Side-chain swaps in a minibinder against an Actinomycetes transcriptional regulator

The target was a transcriptional regulator from Actinomycetes, possibly a single domain of it: MDYGDKLFWLSVVIQRKYAEVCAEFDLTPAQATLLCAVRNEPRRMADLAASLGMTKNALSQLVDRTARRELVGRASSAQDRRVVMLSATPTGKVLGEAVYAEVAKRLPEIARNLDADDQRDFERVATAIVDTSDLSPPASNQRVTP

The starting design was a 66-residue minibinder: MSEQMRQFVELARLNFRVKYRRLRREHPGDSLGKTRREATEEVRSYFKKAGIPDAEVEEVLRLALG

Predicted starting complex, target first:
Amino acid sequence: MDYGDKLFWLSVVIQRKYAEVCAEFDLTPAQATLLCAVRNEPRRMADLAASLGMTKNALSQLVDRTARRELVGRASSAQDRRVVMLSATPTGKVLGEAVYAEVAKRLPEIARNLDADDQRDFERVATAIVDTSDLSPPASNQRVTP
Amino acid sequence: MSEQMRQFVELARLNFRVKYRRLRREHPGDSLGKTRREATEEVRSYFKKAGIPDAEVEEVLRLALG
Repeated sequence: MDYGDKLFWLSVVIQRKYAEVCAEFDLTPAQATLLCAVRNEPRRMADLAASLGMTKNALSQLVDRTARRELVGRASSAQDRRVVMLSATPTGKVLGEAVYAEVAKRLPEIARNLDADDQRDFERVATAIVDTSDLSPPASNQRVTP
Repeated sequence: MSEQMRQFVELARLNFRVKYRRLRREHPGDSLGKTRREATEEVRSYFKKAGIPDAEVEEVLRLALG
């Protein structure tokens, strides 16, 4: 199995753990990611679509499902009524903080069998990859770990 | 009790259970009382981070956890 296959399989390992944690909060991964992205401040829908790697239609459908649970809400920008802003409701903010904190504690479990040096190397390399990507992680100035 | 308060109480209970279970796995030698206090502090923390006023957070915790 070549290195590229291992990278794909690593992504599956990460996603399975993420989904496991999200399910404890009765959230799909997509809903949890959306809540984390908007928990600190309102975001422009266009910016969210780009940063989450979603089409505009896919994001709109996700927002509709999440809004029906009263976790997020849409509003027009006061500066430009053509701009749609998305924000978390008070319930959505609390849930987003709770999920974010638990993910930060639980996602590192994928590496629990590595020794300490390998865990530090993994963190360093993963950070470098994320920082050089064309994706803009939500709240990019906050660490995934505590 | 308002609808918002009811939602917060249910959320605090859910989050307490999630945090408590993790802490029991990580620190099985801790007393049950210590684990309960630490889980409660984690729950309190994320309500505060979400901007919920301190008085309301304490009322939610009282109703949710006794």

All structures and changes in binding described here were predicted by computation, and none was measured.

Trial 1 swapped valine 18 to lysine in the binder's first helix. Under this swap, the interface was predicted to become far weaker than in the starting design, which remained the running best. Val18 had nestled against the target's Glu24, Phe25 and Glu102, whereas the lysine variant could not be placed reliably on the target. The glutamates might seem to invite a positive charge, but a long, charged side chain probably fitted poorly in the space beside Phe25.

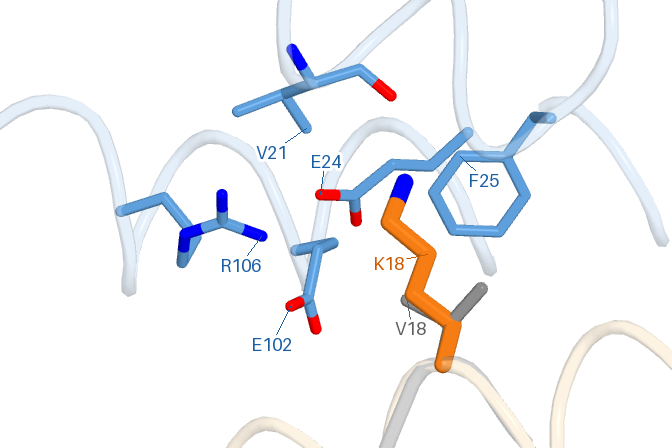
Valine 18 to lysine, overlaid on the earlier pose, with the old side chain in gray, the new one in orange and target residues including Glu24, Phe25 and Glu102 in blue. Only one of the repeated predictions is pictured each time, with dashes for its possible hydrogen bonds; some don't hold up in repeat predictions, and the text doesn't count them.

Trial 2 changed alanine 50 to tryptophan in the binder's second helix. The computed effect was a large loss of target engagement relative to the running best. Ala50 had sat against the target's Lys93 and Val94, and with tryptophan no dependable bound arrangement emerged. A site that suited a methyl group likely had no room for an indole ring.

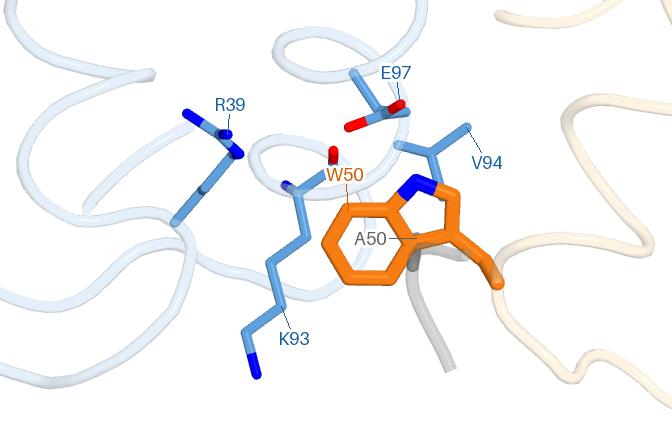
Alanine 50 to tryptophan, with target residues Arg39, Lys93, Val94 and Glu97.

Trial 3 swapped phenylalanine 47 to tyrosine, also in the second helix. The variant was expected to bind more strongly than the running best, and it took over that role. Both rings leaned on the target's Val94, while the binder's loop residue Ile52 lost its contact with that valine. The added hydroxyl showed no hydrogen bond to the target, so the contacts did not explain the gain.

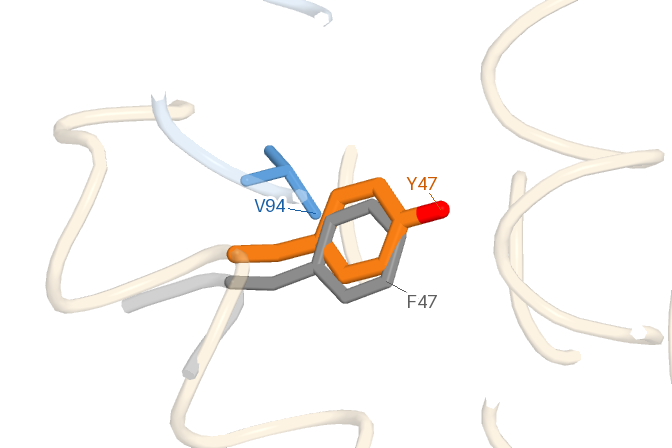
Phenylalanine 47 to tyrosine, with target residue Val94.

Trial 4 changed glutamine 4 to threonine near the start of the first helix. In predicted binding, the variant underperformed the running best. Gln4 had formed a hydrogen bond with the target's Thr91, but threonine made no lasting contact, presumably because it was too short to reach. The binder's Phe8 picked up a contact with Thr91, which apparently did not make up the difference.

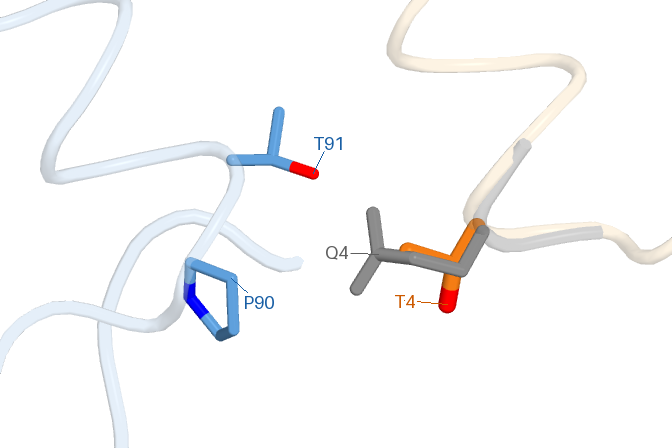
Glutamine 4 to threonine, with target residues Pro90 and Thr91.

Trial 5 swapped phenylalanine 8 to valine in the first helix, and modelled binding deteriorated sharply versus the running best. The phenyl ring had rested on the target's Pro90, whereas valine only grazed Thr91. The binder also lost the hydrogen bonds from Gln4 to target Thr91 and from Gln7 to target Glu70 and Thr91. This suggested that the ring helped hold this end of the helix where its polar neighbors could reach their partners.

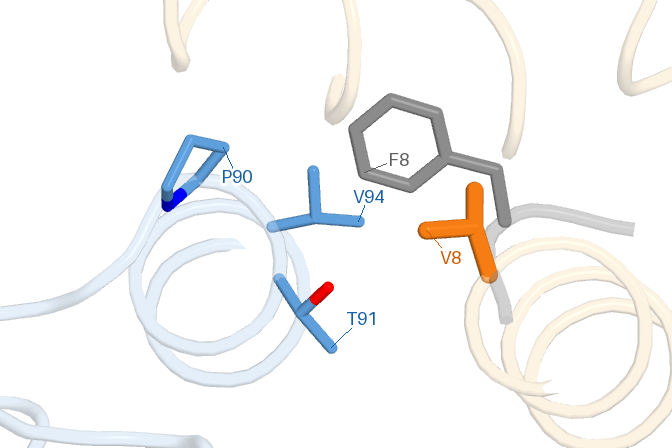
Phenylalanine 8 to valine, with target residues Pro90, Thr91 and Val94.

Trial 6 changed leucine 14 to histidine, midway along the first helix. With this swap, the predicted interface became weaker than that of the running best. Leu14 had lain against the target's Phe25, and histidine traded that contact for a hydrogen bond to the backbone of target Glu24. The polar bond seemed a poor substitute for nonpolar packing against the ring.

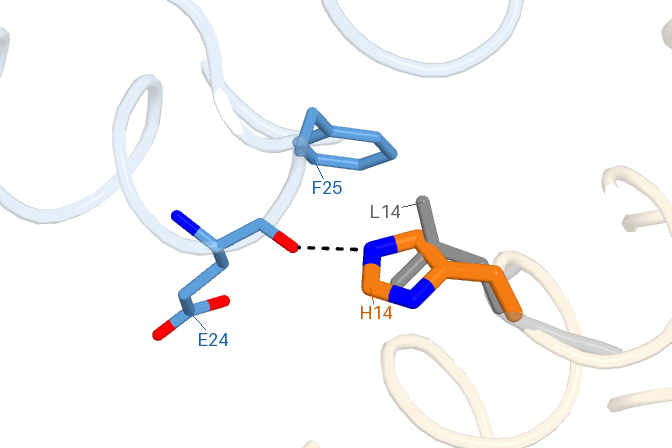
Leucine 14 to histidine, with target residues Glu24 and Phe25.

Trial 7 swapped the same leucine 14 to valine. Computed engagement with the target was reduced relative to the running best. Valine lost the contact with the target's Phe25 and merely brushed Glu24. Being hydrophobic was apparently not enough here without the length to reach the ring.

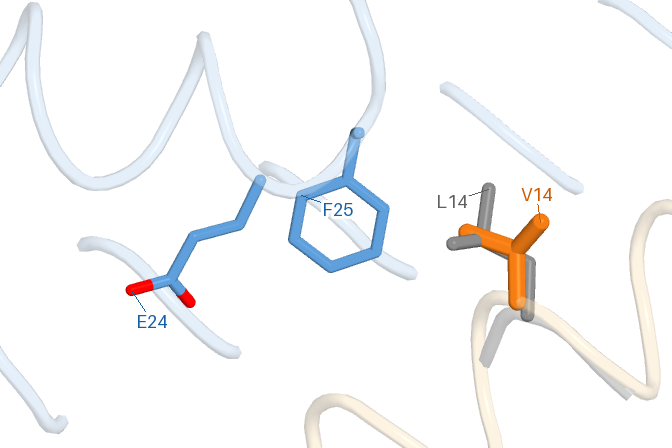
Leucine 14 to valine, with target residues Glu24 and Phe25.

Trial 8 changed asparagine 15 to arginine in the first helix. The variant was expected to show far weaker binding than the running best. Asn15 had made only glancing contact with a nonpolar patch around the target's Phe25 and Ala98, and the arginine variant had no trustworthy docked position. A bulky, charged group was probably hard to bury against that surface.

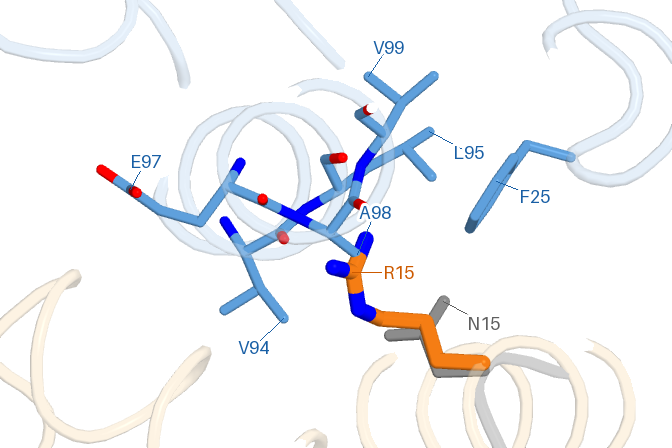
Asparagine 15 to arginine, overlaid on the earlier pose, with target residues including Phe25, Val94, Leu95 and Ala98.

Trial 9 swapped leucine 14 to methionine. The variant's predicted binding paralleled that of the running best, so leucine stayed. Methionine met the target's Phe25 as leucine had. Taken with histidine and valine, this suggested that the position needed a nonpolar side chain of sufficient reach, with some freedom in its shape.

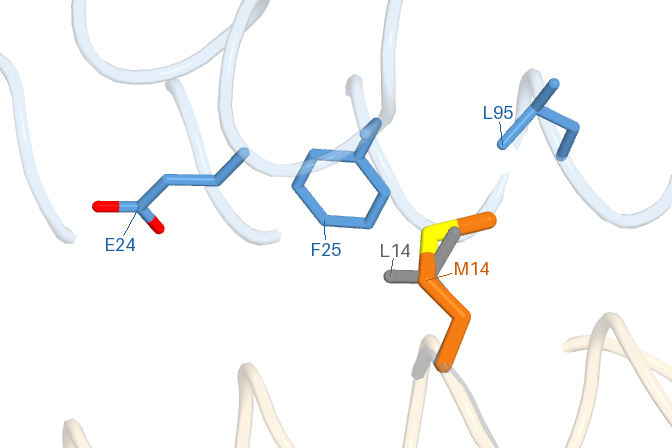
Leucine 14 to methionine, with target residues Glu24, Phe25 and Leu95.

Trial 10 changed tyrosine 46 to histidine in the second helix. Modelled binding improved over the running best, and His46 was carried forward alongside Tyr47. Both the old and the new ring lay across the target's Glu97, Ala98 and Ala101. The smaller ring may have sat more comfortably beside the glutamate, but the unchanged contacts left the reason open.

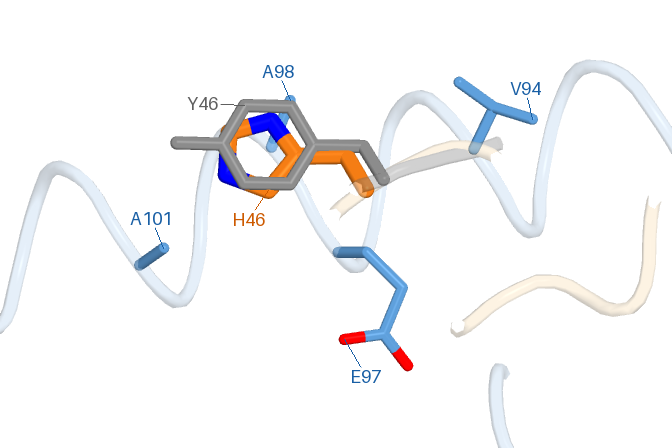
Tyrosine 46 to histidine, with target residues Val94, Glu97, Ala98 and Ala101.

Trial 11 swapped arginine 25 to histidine near the end of the first helix. Under this swap, the interface was predicted to be about as strong as in the running best, which was retained. Arg25 had placed a positive charge near the target's Arg106, while histidine had no consistent partner. The repulsion probably cost little, as can happen when flexible side chains are surrounded by water.

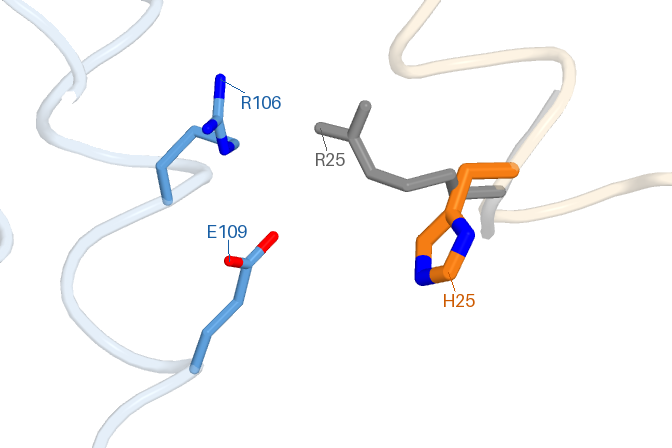
Arginine 25 to histidine, with target residues Arg106 and Glu109.

Trial 12 changed phenylalanine 8 to histidine. The predicted effect was greatly reduced engagement relative to the running best. Histidine kept the contact with the target's Pro90 and added one with Thr91, but the binder's Gln4 lost its hydrogen bond to that threonine. As with valine, replacing the large nonpolar ring seemed to unsettle the neighboring polar contacts, even though this side chain still reached the target.

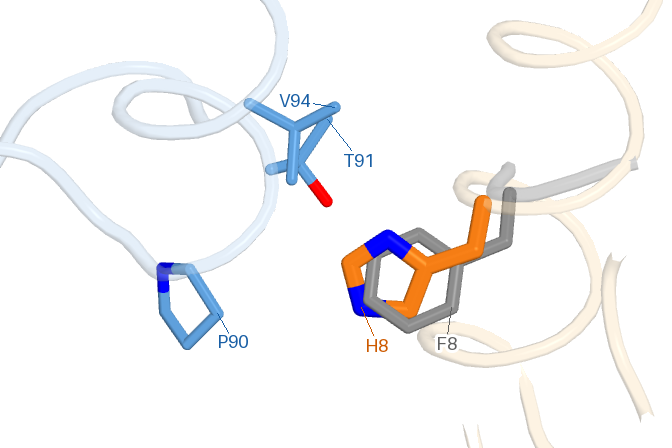
Phenylalanine 8 to histidine, with target residues Pro90, Thr91 and Val94.

Trial 13 swapped lysine 49 to arginine in the second helix. The variant was expected to bind on par with the running best and was not adopted. Either side chain ran alongside the target's Glu97. Both are long and positively charged, which likely made them interchangeable next to this acidic residue.

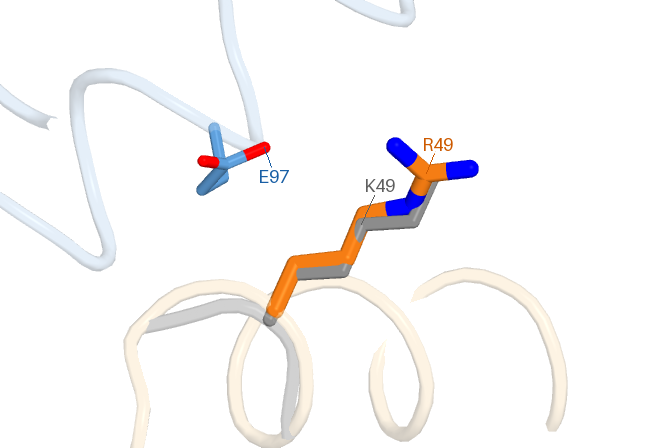
Lysine 49 to arginine, with target residue Glu97.

Trial 14 changed glutamine 4 to methionine. The variant's computed binding fell short of the running best. Methionine settled against the target's Pro90 in place of the hydrogen bond to Thr91, and the binder's Phe8 again gained a contact with that threonine. Since both a short polar residue and a long nonpolar one had lost ground, the glutamine's hydrogen bond appeared to be what mattered.

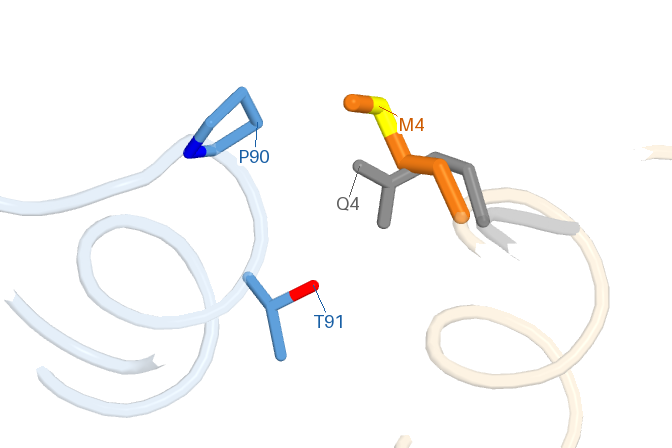
Glutamine 4 to methionine, with target residues Pro90 and Thr91.

Trial 15 swapped glutamate 42 to isoleucine in the second helix. Predicted binding held steady versus the running best, so glutamate stayed. Glu42 had been near the target's similarly charged Glu102, and isoleucine removed that pairing without a stable contact of its own. Binder Asn15 gained packing with target Ala98, as did binder Lys19 with target Glu102, and the binder's Arg22 and Glu26 no longer sat near like charges. However, binder Val18 lost touch with target Glu24. These shifts were either minor or roughly cancelled out.

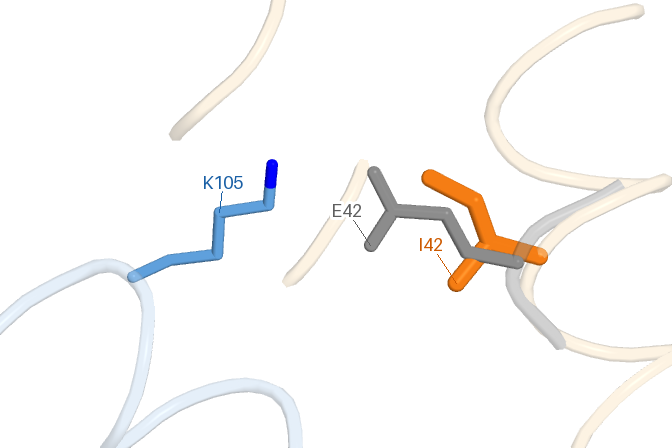
Glutamate 42 to isoleucine, with target residue Lys105.

Trial 16 changed arginine 22 to threonine in the first helix. The modelled interface became neither clearly stronger nor weaker, and the running best stood. Arg22 had stretched along the target's Glu102, Lys105 and Arg106, forming a salt bridge with Glu102 but lying near the positive charge of Lys105. Threonine instead formed a hydrogen bond with Glu102. Binder Glu26 gained a salt bridge to target Lys105, binder Asn15 closed in on target Ala98, and binder Glu42 was no longer near target Glu102. Against that, binder Lys19 lost its hydrogen bond to the backbone of target Ala98, and binder His46 lost contact with target Ala101. The new polar links may have offset the losses.

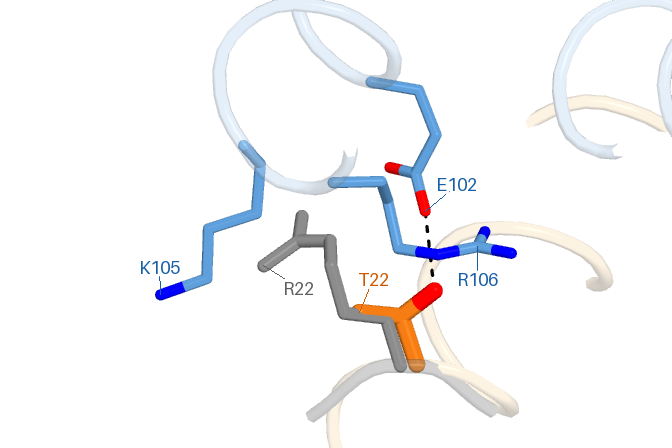
Arginine 22 to threonine, with target residues Glu102, Lys105 and Arg106.

Trial 17 swapped arginine 22 to isoleucine. Computed target engagement dropped steeply relative to the running best. Isoleucine still touched the target's Glu102 and Arg106 but could offer neither a salt bridge nor a hydrogen bond. Along the helix, binder Leu14 came away from target Phe25 and binder Val18 from target Glu102. The binder's Lys19 lost its bond to the backbone of target Ala98 and approached the like charge of target Lys105. The contrast with threonine, which is also beta-branched, suggested that Glu102 needed a polar partner here.

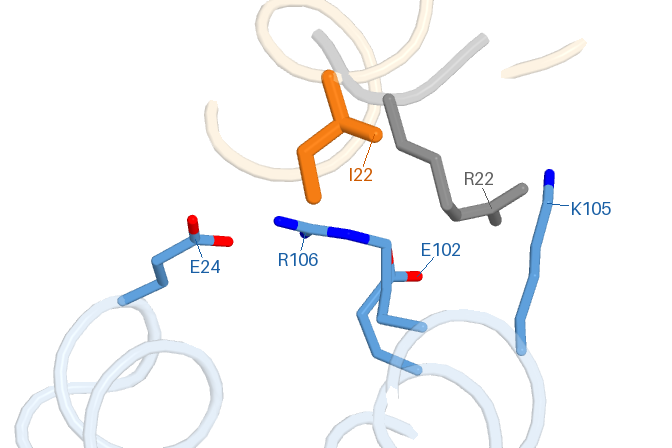
Arginine 22 to isoleucine, with target residues Glu24, Glu102, Lys105 and Arg106.

Trial 18 changed asparagine 15 to leucine. In predicted binding, the variant outperformed the running best and replaced it. Where asparagine had only skimmed the target's Phe25 and Ala98, leucine packed against both, although binder His46 lost its contact with target Ala101. Leucine is close to asparagine in shape but nonpolar, so it probably complemented this patch without the length and charge of arginine.

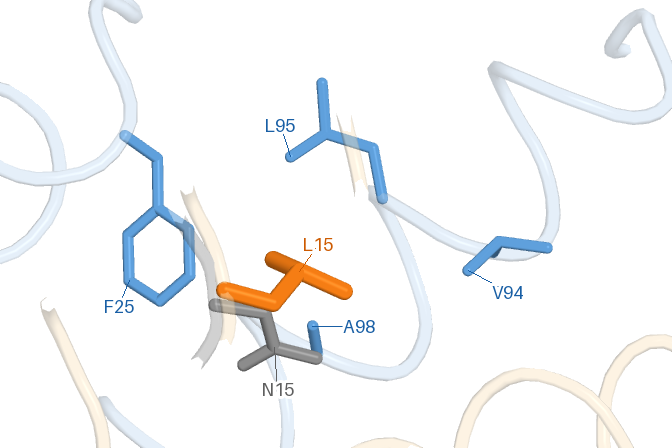
Asparagine 15 to leucine, with target residues Phe25, Val94, Leu95 and Ala98.

Trial 19 swapped arginine 25 to glutamine. Modelled binding was essentially level with the running best, and the swap was not kept. Like histidine, glutamine removed the positive charge near the target's Arg106 and formed no persistent contact, again suggesting that this position contributed little.

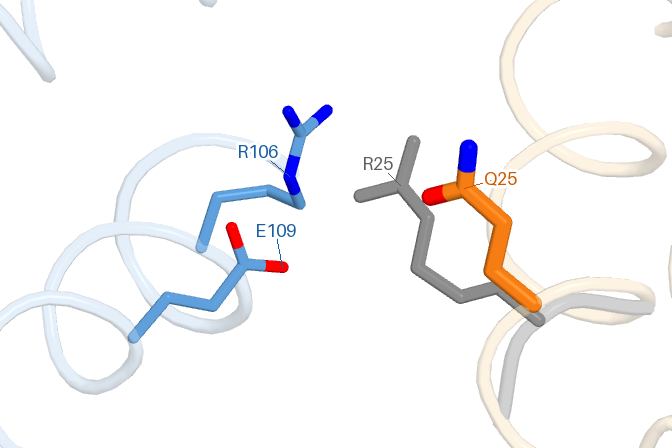
Arginine 25 to glutamine, with target residues Arg106 and Glu109.

The overall best design came from trial 18 and combined phenylalanine 47 to tyrosine, tyrosine 46 to histidine and asparagine 15 to leucine. It was predicted to bind far better than the starting design, and its interface was modelled with confidence.

Its sequence was: MSEQMRQFVELARLLFRVKYRRLRREHPGDSLGKTRREATEEVRSHYKKAGIPDAEVEEVLRLALG

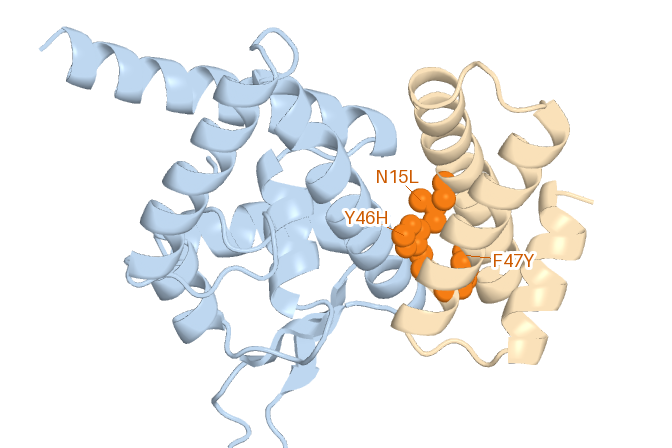
The whole final complex, with the target in pale blue, the binder in pale orange and the side chains that differ from the start as orange spheres.

Overall, the predictions favored a binder whose first helix presented a nonpolar face to the target's Phe25, Val94, Leu95 and Ala98. On the binder, that meant leucine at 15, leucine or methionine at 14 and valine at 18, together with Leu11, which was never varied. At one end of this face, they favored binder Phe8 against target Pro90 and binder Gln4 hydrogen bonded to target Thr91, with the untested Gln7 adding further bonds. At the other end, target Glu102 formed a salt bridge with binder Lys19 and appeared to want a polar partner, arginine or threonine, at position 22.

On the binder's second helix, the predictions preferred histidine at 46, tyrosine at 47 and the small alanine at 50, and accepted lysine or arginine at 49. Removing like charges at binder positions 25 and 42 brought no clear predicted benefit. The changes to avoid, by these predictions, were long positive side chains at 15 or 18, great bulk at 50, a short or polar residue at 14, a smaller replacement for Phe8, and any swap that left position 4 or 22 without its polar link to the target.